Reading mutations in a minibinder against an ArnR1-like protein

The starting design is a 91-residue minibinder that lays its first two helices against an archaeal ArnR1-like winged helix-turn-helix domain-containing protein. All structures and binding outcomes here are computed, not measured.

Target sequence: MSEPSFSVDASVLIGEGGVKLLIALRMGATTIEEVARLSGLNERVARAKFNTLQELGLVKEKEGRITLSSKGKTILEEVILECLRT

Starting design: ERREKIKRQLELIKQSIEAIEDLIDRAKERFPDLSPEERERIRRGKRFLFDILKTAIVNEQRYLFENEDHVDEEIRELFQDALDALNRLRQ

Predicted structure:
Amino acid sequence: MSEPSFSVDASVLIGEGGVKLLIALRMGATTIEEVARLSGLNERVARAKFNTLQELGLVKEKEGRITLSSKGKTILEEVILECLRT
Amino acid sequence: ERREKIKRQLELIKQSIEAIEDLIDRAKERFPDLSPEERERIRRGKRFLFDILKTAIVNEQRYLFENEDHVDEEIRELFQDALDALNRLRQ
């Protein structure tokens, strides 16, 4: 008998735009403008994706600077490996 | 200040490409006998990551041309270094 389970799958909420944003932060973006430029996302889309990822605890904003959280760094590595998995 | 931030971003782009290349190399070493389906998934994943990194380099280059009267030789060399790393990733 299988157990019922709930899971919130961050990869469903991340999507391609979320991956692009996380990679932009890894590449040194610290503002939404820089995220948009490095990722190719529109600034409004980038802000919306950032807010979603912030609710998931993957990114943070402090004193006007945005960065990956520790959880965000881990999830990004997992997503990159998932893109490459065999 | 602004120039130095751009240089640091280009260095981080190169480093990010190299880190992804390392992850790809590690994945290949763990699975030496890949099925055709597995090889195709890796190819698609590499293309997705390649396109993201290429977009970053191209957009940063365009930004500098639109916002600077002169892009000096050091910045041009950093762009070339990032492009060289990107091209190695494609192979």

On the binder's first helix, Lys5 forms a salt bridge with target Glu34, Leu12 and Ile13 rest on target Met27, and Ile20, Leu23 and Ile24 cover target Ile80, Leu81 and Leu84. The second helix runs from target Thr86, past Val19 and Ile23, to Leu38 and Arg37. Each variant is made from the working design, the best so far, and compared with it. Mutations are always in the binder.

Does the binder attach better after I13V and I20Y? No, it is predicted to attach less well, so the starting design stays. Val13 still meets target Met27, and Tyr20 still meets target Ile80. A shorter side chain at 13 or a bulky ring at 20 may fit less snugly, but the contacts do not show which matters.

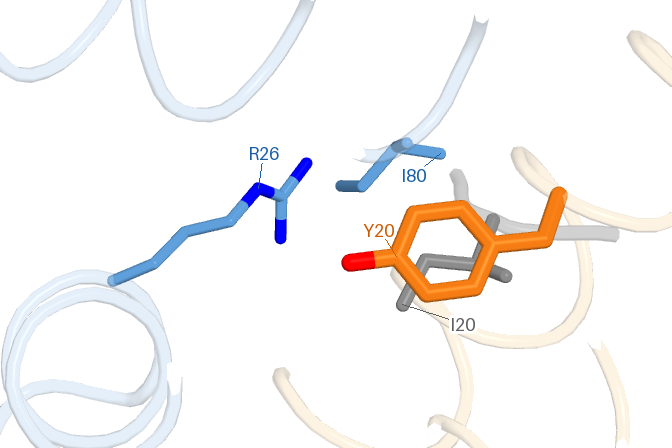
I20Y beside target Arg26 and Ile80, with the old side chain gray, the new one orange and target residues blue. Only one of the repeated predictions is pictured each time, with dashes for its possible hydrogen bonds; only those that persist from model to model count as bonds in the text.

Does Y63H leave affinity intact? Predicted affinity actually rises, and this variant becomes the working design. Histidine lies against target Arg37, as tyrosine did. Elsewhere, binder Leu23 gains contact with target Glu77, and binder Arg41 with target Arg85, although binder Arg30 also approaches that like charge. The smaller ring may let the binder settle differently, but the local contact does not explain the gain.

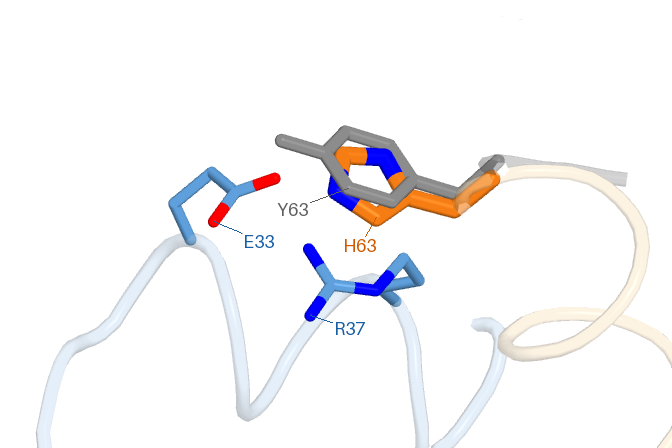
Y63H with target Glu33 and Arg37.

Where does a variant with R41Q and K46V stand? It is ahead in predicted binding, and both mutations are carried forward. On the second helix, Arg41 touched target Arg85 and Thr86 and hydrogen-bonded to the Arg85 backbone, whereas Gln41 only grazes Cys83 and Thr86. Position 46 skims target Leu84 before and after. Binder Ser16 gains contact with target Arg26, while contacts with target Glu77 disappear. Removing two positive charges near target Arg85 may ease repulsion, though neither mutation can be credited alone.

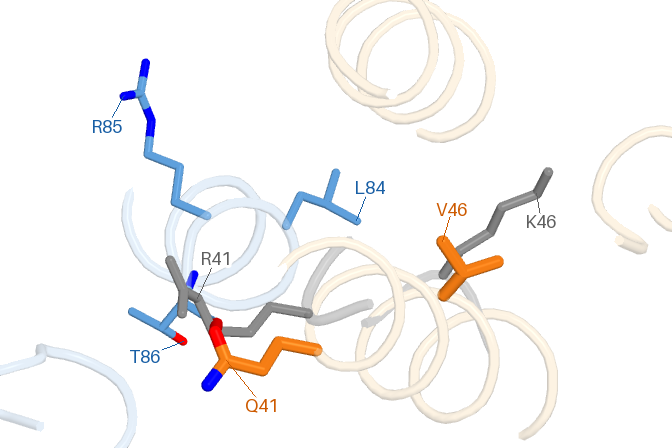
R41Q and K46V with target Leu84, Arg85 and Thr86.

What happens if we go with L12F and N59E? Predicted binding gets much weaker, and no reliable pose emerges. Leu12 lay on target Met27, and Asn59 donated a hydrogen bond to the backbone of target Arg37. Glutamate cannot donate that bond, however attractive its charge looks near arginine, and phenylalanine may crowd Met27. Either could be responsible.

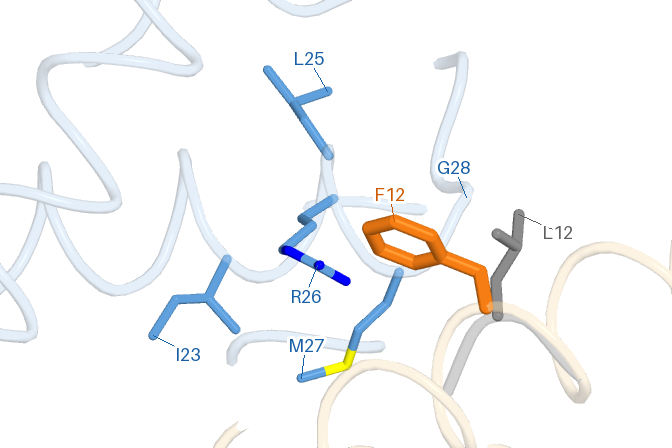
L12F laid onto the earlier design's pose, with target Ile23, Arg26, Met27 and Gly28.

True or false: Q41T with L53W changes binding very little? False; predicted binding deteriorates sharply, leaving the binder's placement uncertain. Gln41 made only light contact, and Leu53 just reached target Ile23 and Met27. Light contact need not mean spare room, so tryptophan may be too large here, though threonine's part cannot be separated out.

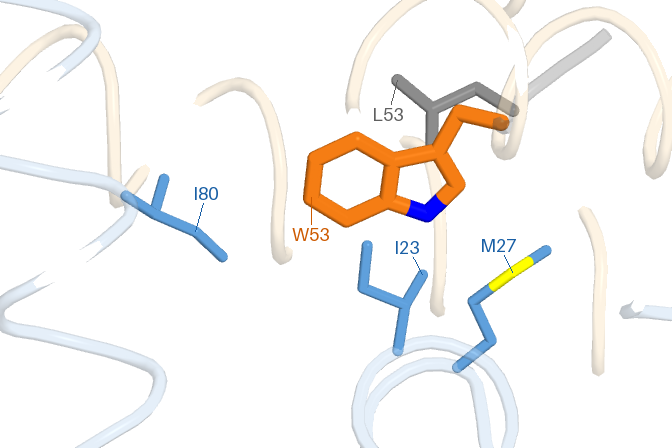
L53W with target Ile23, Met27 and Ile80.

Is binding lower or higher after Q9D? It is predicted to be far lower, with no dependable complex. Gln9, on the first helix, sat loosely beside target Met27, Gly28, Ala29, Arg37 and Leu38. Despite the arginine, much of this patch is nonpolar, and it probably cannot compensate a short, charged side chain for losing its surrounding water.

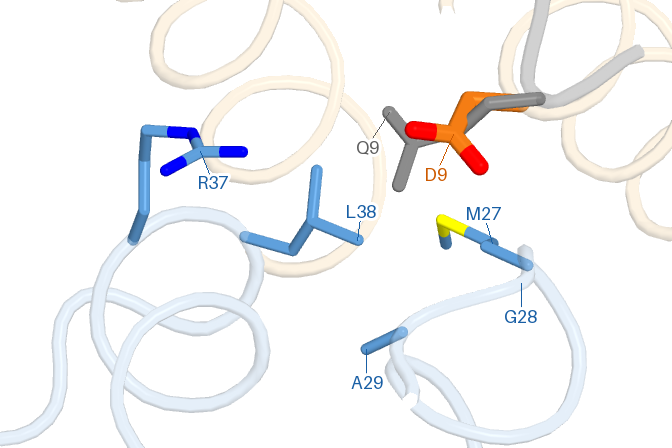
Q9D laid onto the earlier design's pose, with target Met27, Gly28, Ala29, Arg37 and Leu38.

Do A19E and I24W make the binder attach better? No, it is expected to attach far less well. Where Ala19 hardly reached target Arg26, Glu19 forms a salt bridge. But Trp24 has no steady target contact, whereas Ile24 rested on Leu84. The contacts of binder Ser16 with target Arg26 and binder Phe48 with target Cys83 also go. The salt bridge and new contacts from binder Ile42 and Val46 apparently cannot offset these losses.

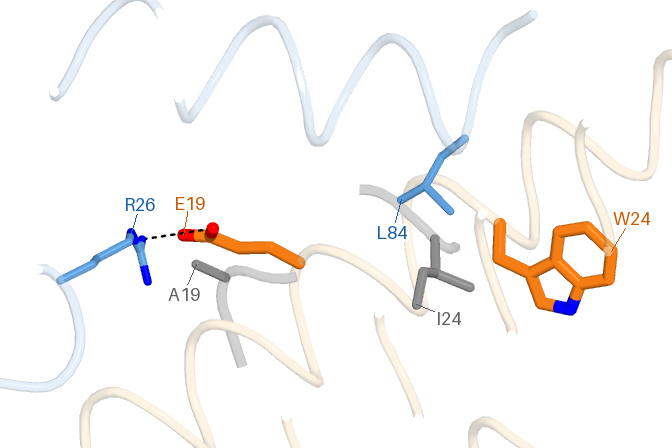
A19E and I24W with target Arg26 and Leu84.

Does affinity survive L12G? Yes, predicted affinity is about the same, and the working design is unchanged. Leucine lay against target Met27, which glycine scarcely reaches. That contact seems dispensable, perhaps because binder Ile13 and Ala56 also cover Met27.

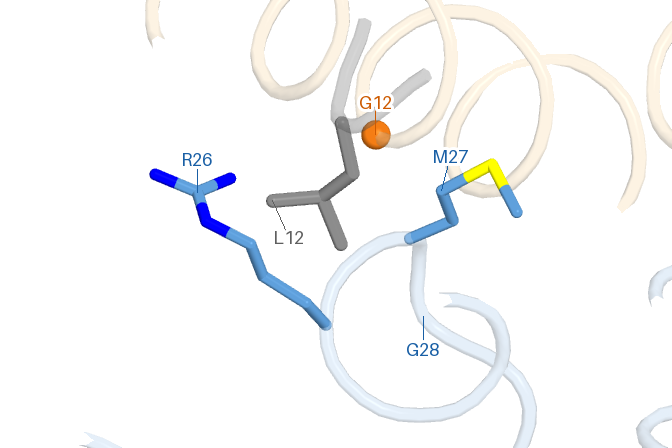
L12G with target Arg26, Met27 and Gly28.

Where does I52M stand relative to the working design? It falls far behind in predicted binding, and the model cannot place it with confidence. Ile52, in the middle of the second helix, sat against target Lys20 and Ile23. Methionine is also hydrophobic, but it is longer, unbranched and more flexible, which suggests that shape matters here.

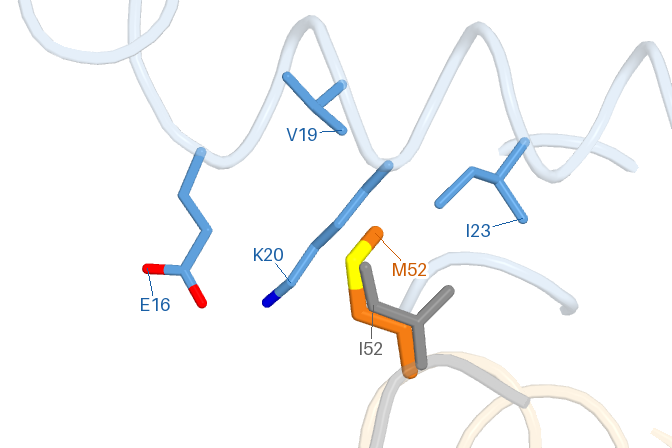
I52M with target Glu16, Val19, Lys20 and Ile23.

What do F48H and A56E do to binding? It is predicted to weaken greatly, with no trustworthy pose. Phe48 spanned target Glu16, Val19 and Cys83, and histidine offers a smaller, more polar ring. Ala56 nestled against target Met27 and Leu38, close enough for a backbone-to-backbone hydrogen bond with Leu38. Glutamate brings bulk and charge to that tight spot, so either mutation could do harm.

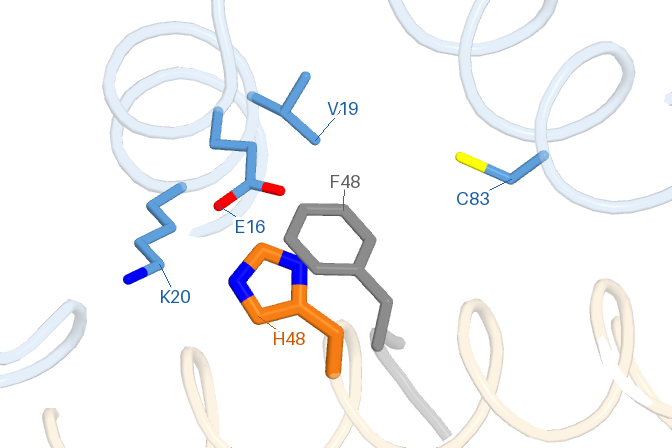
F48H laid onto the earlier design's pose, with target Glu16, Val19, Lys20 and Cys83.

True or false: L49P makes little difference? False; predicted binding is much worse, and no convincing arrangement is found. Leu49 lay against target Ile80 and Leu84. Proline removes that reach and lacks the backbone NH that a helix uses for hydrogen bonding, so it probably distorts the second helix too.

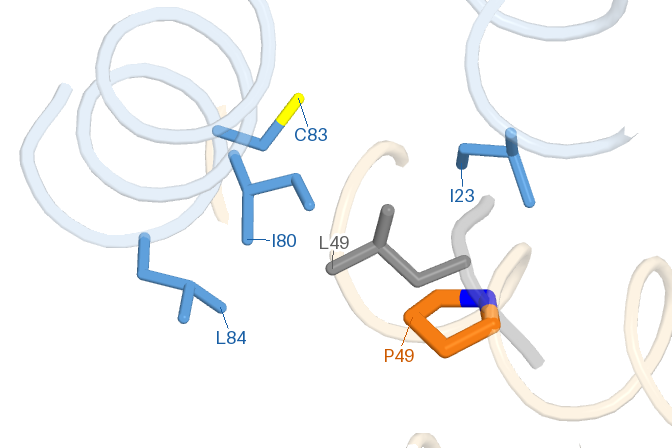
L49P laid onto the earlier design's pose, with target Ile23, Ile80, Cys83 and Leu84.

Is binding lower or higher with Q9L and L12G together? It is predicted to be higher, and both enter the working design. Leu9 settles against target Gly28 and Leu38, which glutamine only brushed, while Gly12 again gives up most contact with target Met27. Since L12G alone changed little, leucine is the likely source of the gain. A preference for nonpolar contact here would also explain the result with aspartate.

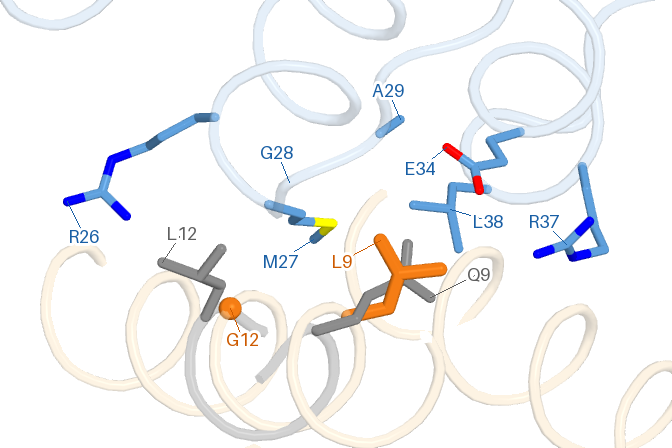
Q9L and L12G with target Met27, Gly28, Ala29 and Leu38.

Is attachment better after K5R and I20V? No, it is predicted to be poorer. Arg5 keeps the salt bridge that lysine made with target Glu34, and binder Leu9 gains contact with that residue. Val20, one carbon smaller than isoleucine, no longer holds steadily against target Ile80. That loss is the likelier cause, although the mutations were not tested apart.

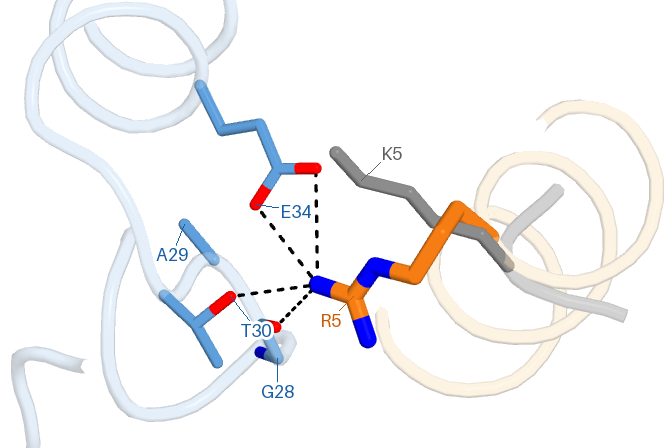
K5R with target Gly28, Ala29, Thr30 and Glu34.

Is affinity preserved with S16V and A56W? No, predicted affinity drops steeply, and the pose becomes unreliable. In the working design, Ser16 hydrogen-bonds to target Arg26, which valine's side chain cannot do. Tryptophan is probably too big for the place Ala56 occupies against target Met27 and Leu38. Both larger residues tried at 56 came with a second mutation, so crowding remains an inference.

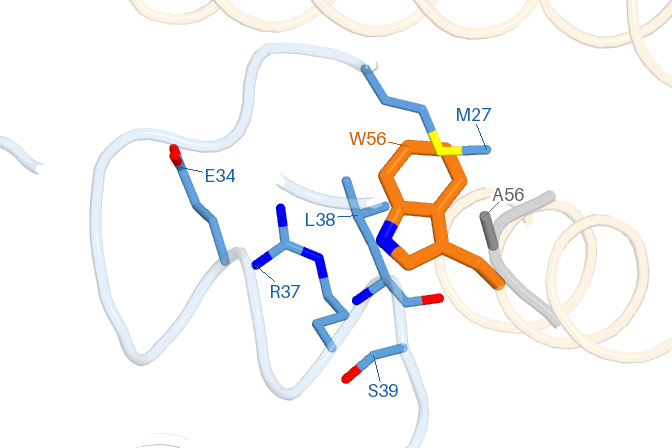
A56W laid onto the earlier design's pose, with target Met27, Arg37, Leu38 and Ser39.

Where does the variant with R8N and A19I land? It is behind the working design in predicted binding. Before and after, position 8 only grazes target Met27 and position 19 only grazes target Arg26. However, binder Ser16 loses its hydrogen bond and packing with Arg26. That packing also vanished in the A19E variant, so a larger side chain at 19 may disturb it.

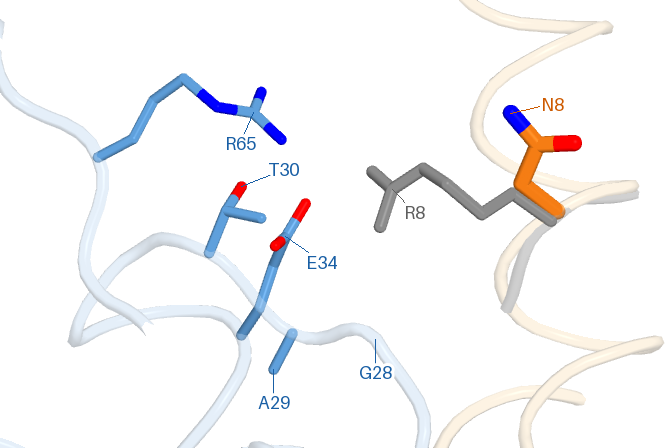
R8N with target Gly28, Ala29, Thr30, Glu34 and Arg65.

What happens with L34N and V46L? Predicted binding becomes much weaker. Leu46 sits more fully on target Leu84 than valine did, but in the loop between the helices, Asn34 loses leucine's contact with target Thr86. Binder Leu9 and Phe31 gain contacts, while distant Ser16 lets go of target Arg26. The binder may have shifted as a whole, and the blame cannot be assigned to one mutation.

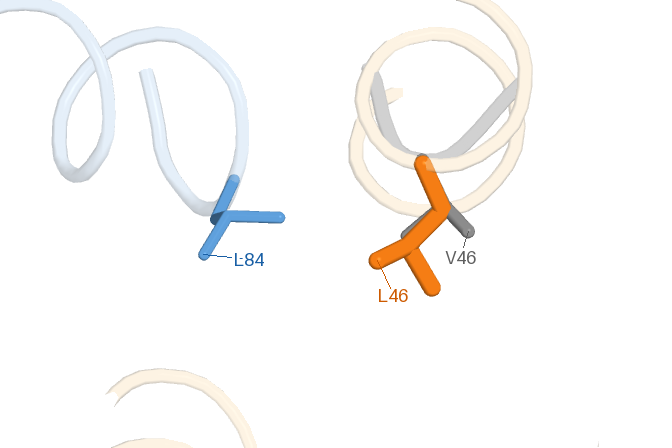
V46L with target Leu84.

True or false: L23P and Q41N leave binding much as it is? False; the prediction is far worse, with no well-defined complex. Leu23 lay on target Leu81, and proline probably disrupts the first helix there. In the current working design, Gln41 touches target Thr86 and hydrogen-bonds to the backbone of target Arg85, which the shorter asparagine may not reach.

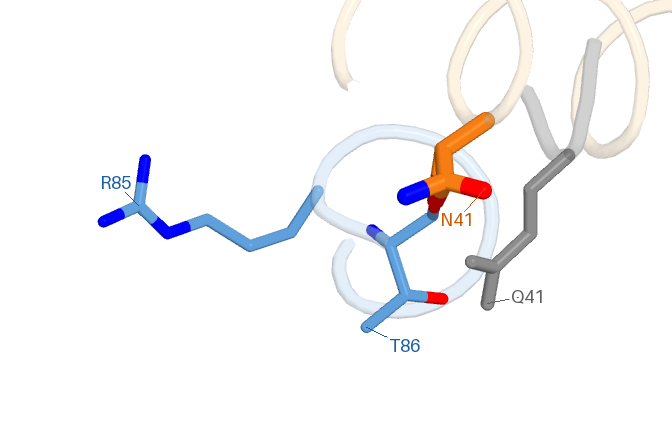
Q41N with target Arg85 and Thr86.

Does I52T move binding down or up? It moves predicted binding down, though less than methionine did. Thr52 still touches target Lys20 and Ile23. Binder Phe48 trades target Cys83 for Lys20, and binder Glu38 loses target Thr86. Threonine keeps isoleucine's branching but is smaller and polar, so this site seems to favor both the shape and the hydrophobicity of isoleucine.

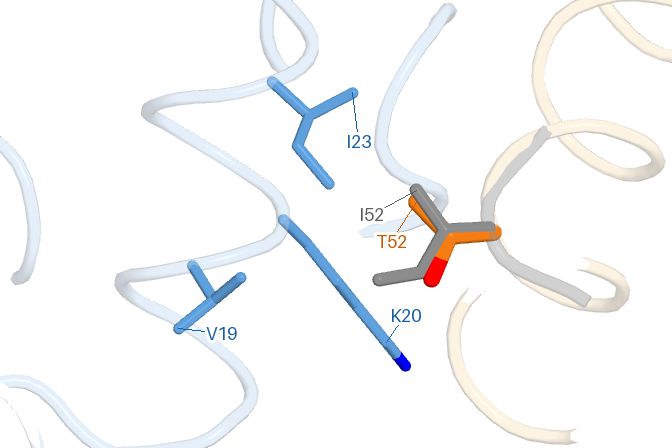
I52T with target Val19, Lys20 and Ile23.

The best design overall carries Q9L, L12G, R41Q, K46V and Y63H. It is predicted to bind far better than the start, with a confidently modelled interface.

Final design: ERREKIKRLLEGIKQSIEAIEDLIDRAKERFPDLSPEEREQIRRGVRFLFDILKTAIVNEQRHLFENEDHVDEEIRELFQDALDALNRLRQ

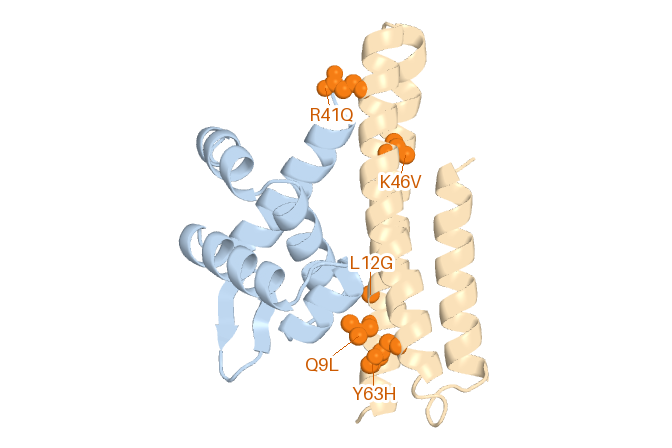
The final complex, with the target pale blue, the binder pale orange and side chains that differ from the start as orange spheres.

For this target, the predictions favor closely fitted nonpolar side chains along both helices. Single mutations support binder Ile52 against target Lys20 and Ile23, and Leu49 against target Ile80 and Leu84, and the evidence points to Leu9 against target Gly28 and Leu38. Paired mutations suggest, less firmly, keeping binder Ile20, Leu23 and Ile24 on the target's last helix, Leu34 on Thr86, Phe48 over Val19 and Cys83, and a small Ala56 beside Met27 and Leu38. Position 12 can do without its side chain.

Around that core, the favored design has hydrogen bonds from binder Ser16 to target Arg26, and from binder Gln41 and Asn59 to the target backbone. Binder Lys5 and Glu60 form salt bridges with target Glu34 and Arg37, and histidine is preferred to tyrosine at 63. The predictions argue against aspartate at 9, methionine or threonine at 52, proline within the helices, and probably tryptophan at 24, 53 or 56. They also warn against gaining one attractive contact at the expense of the existing fit.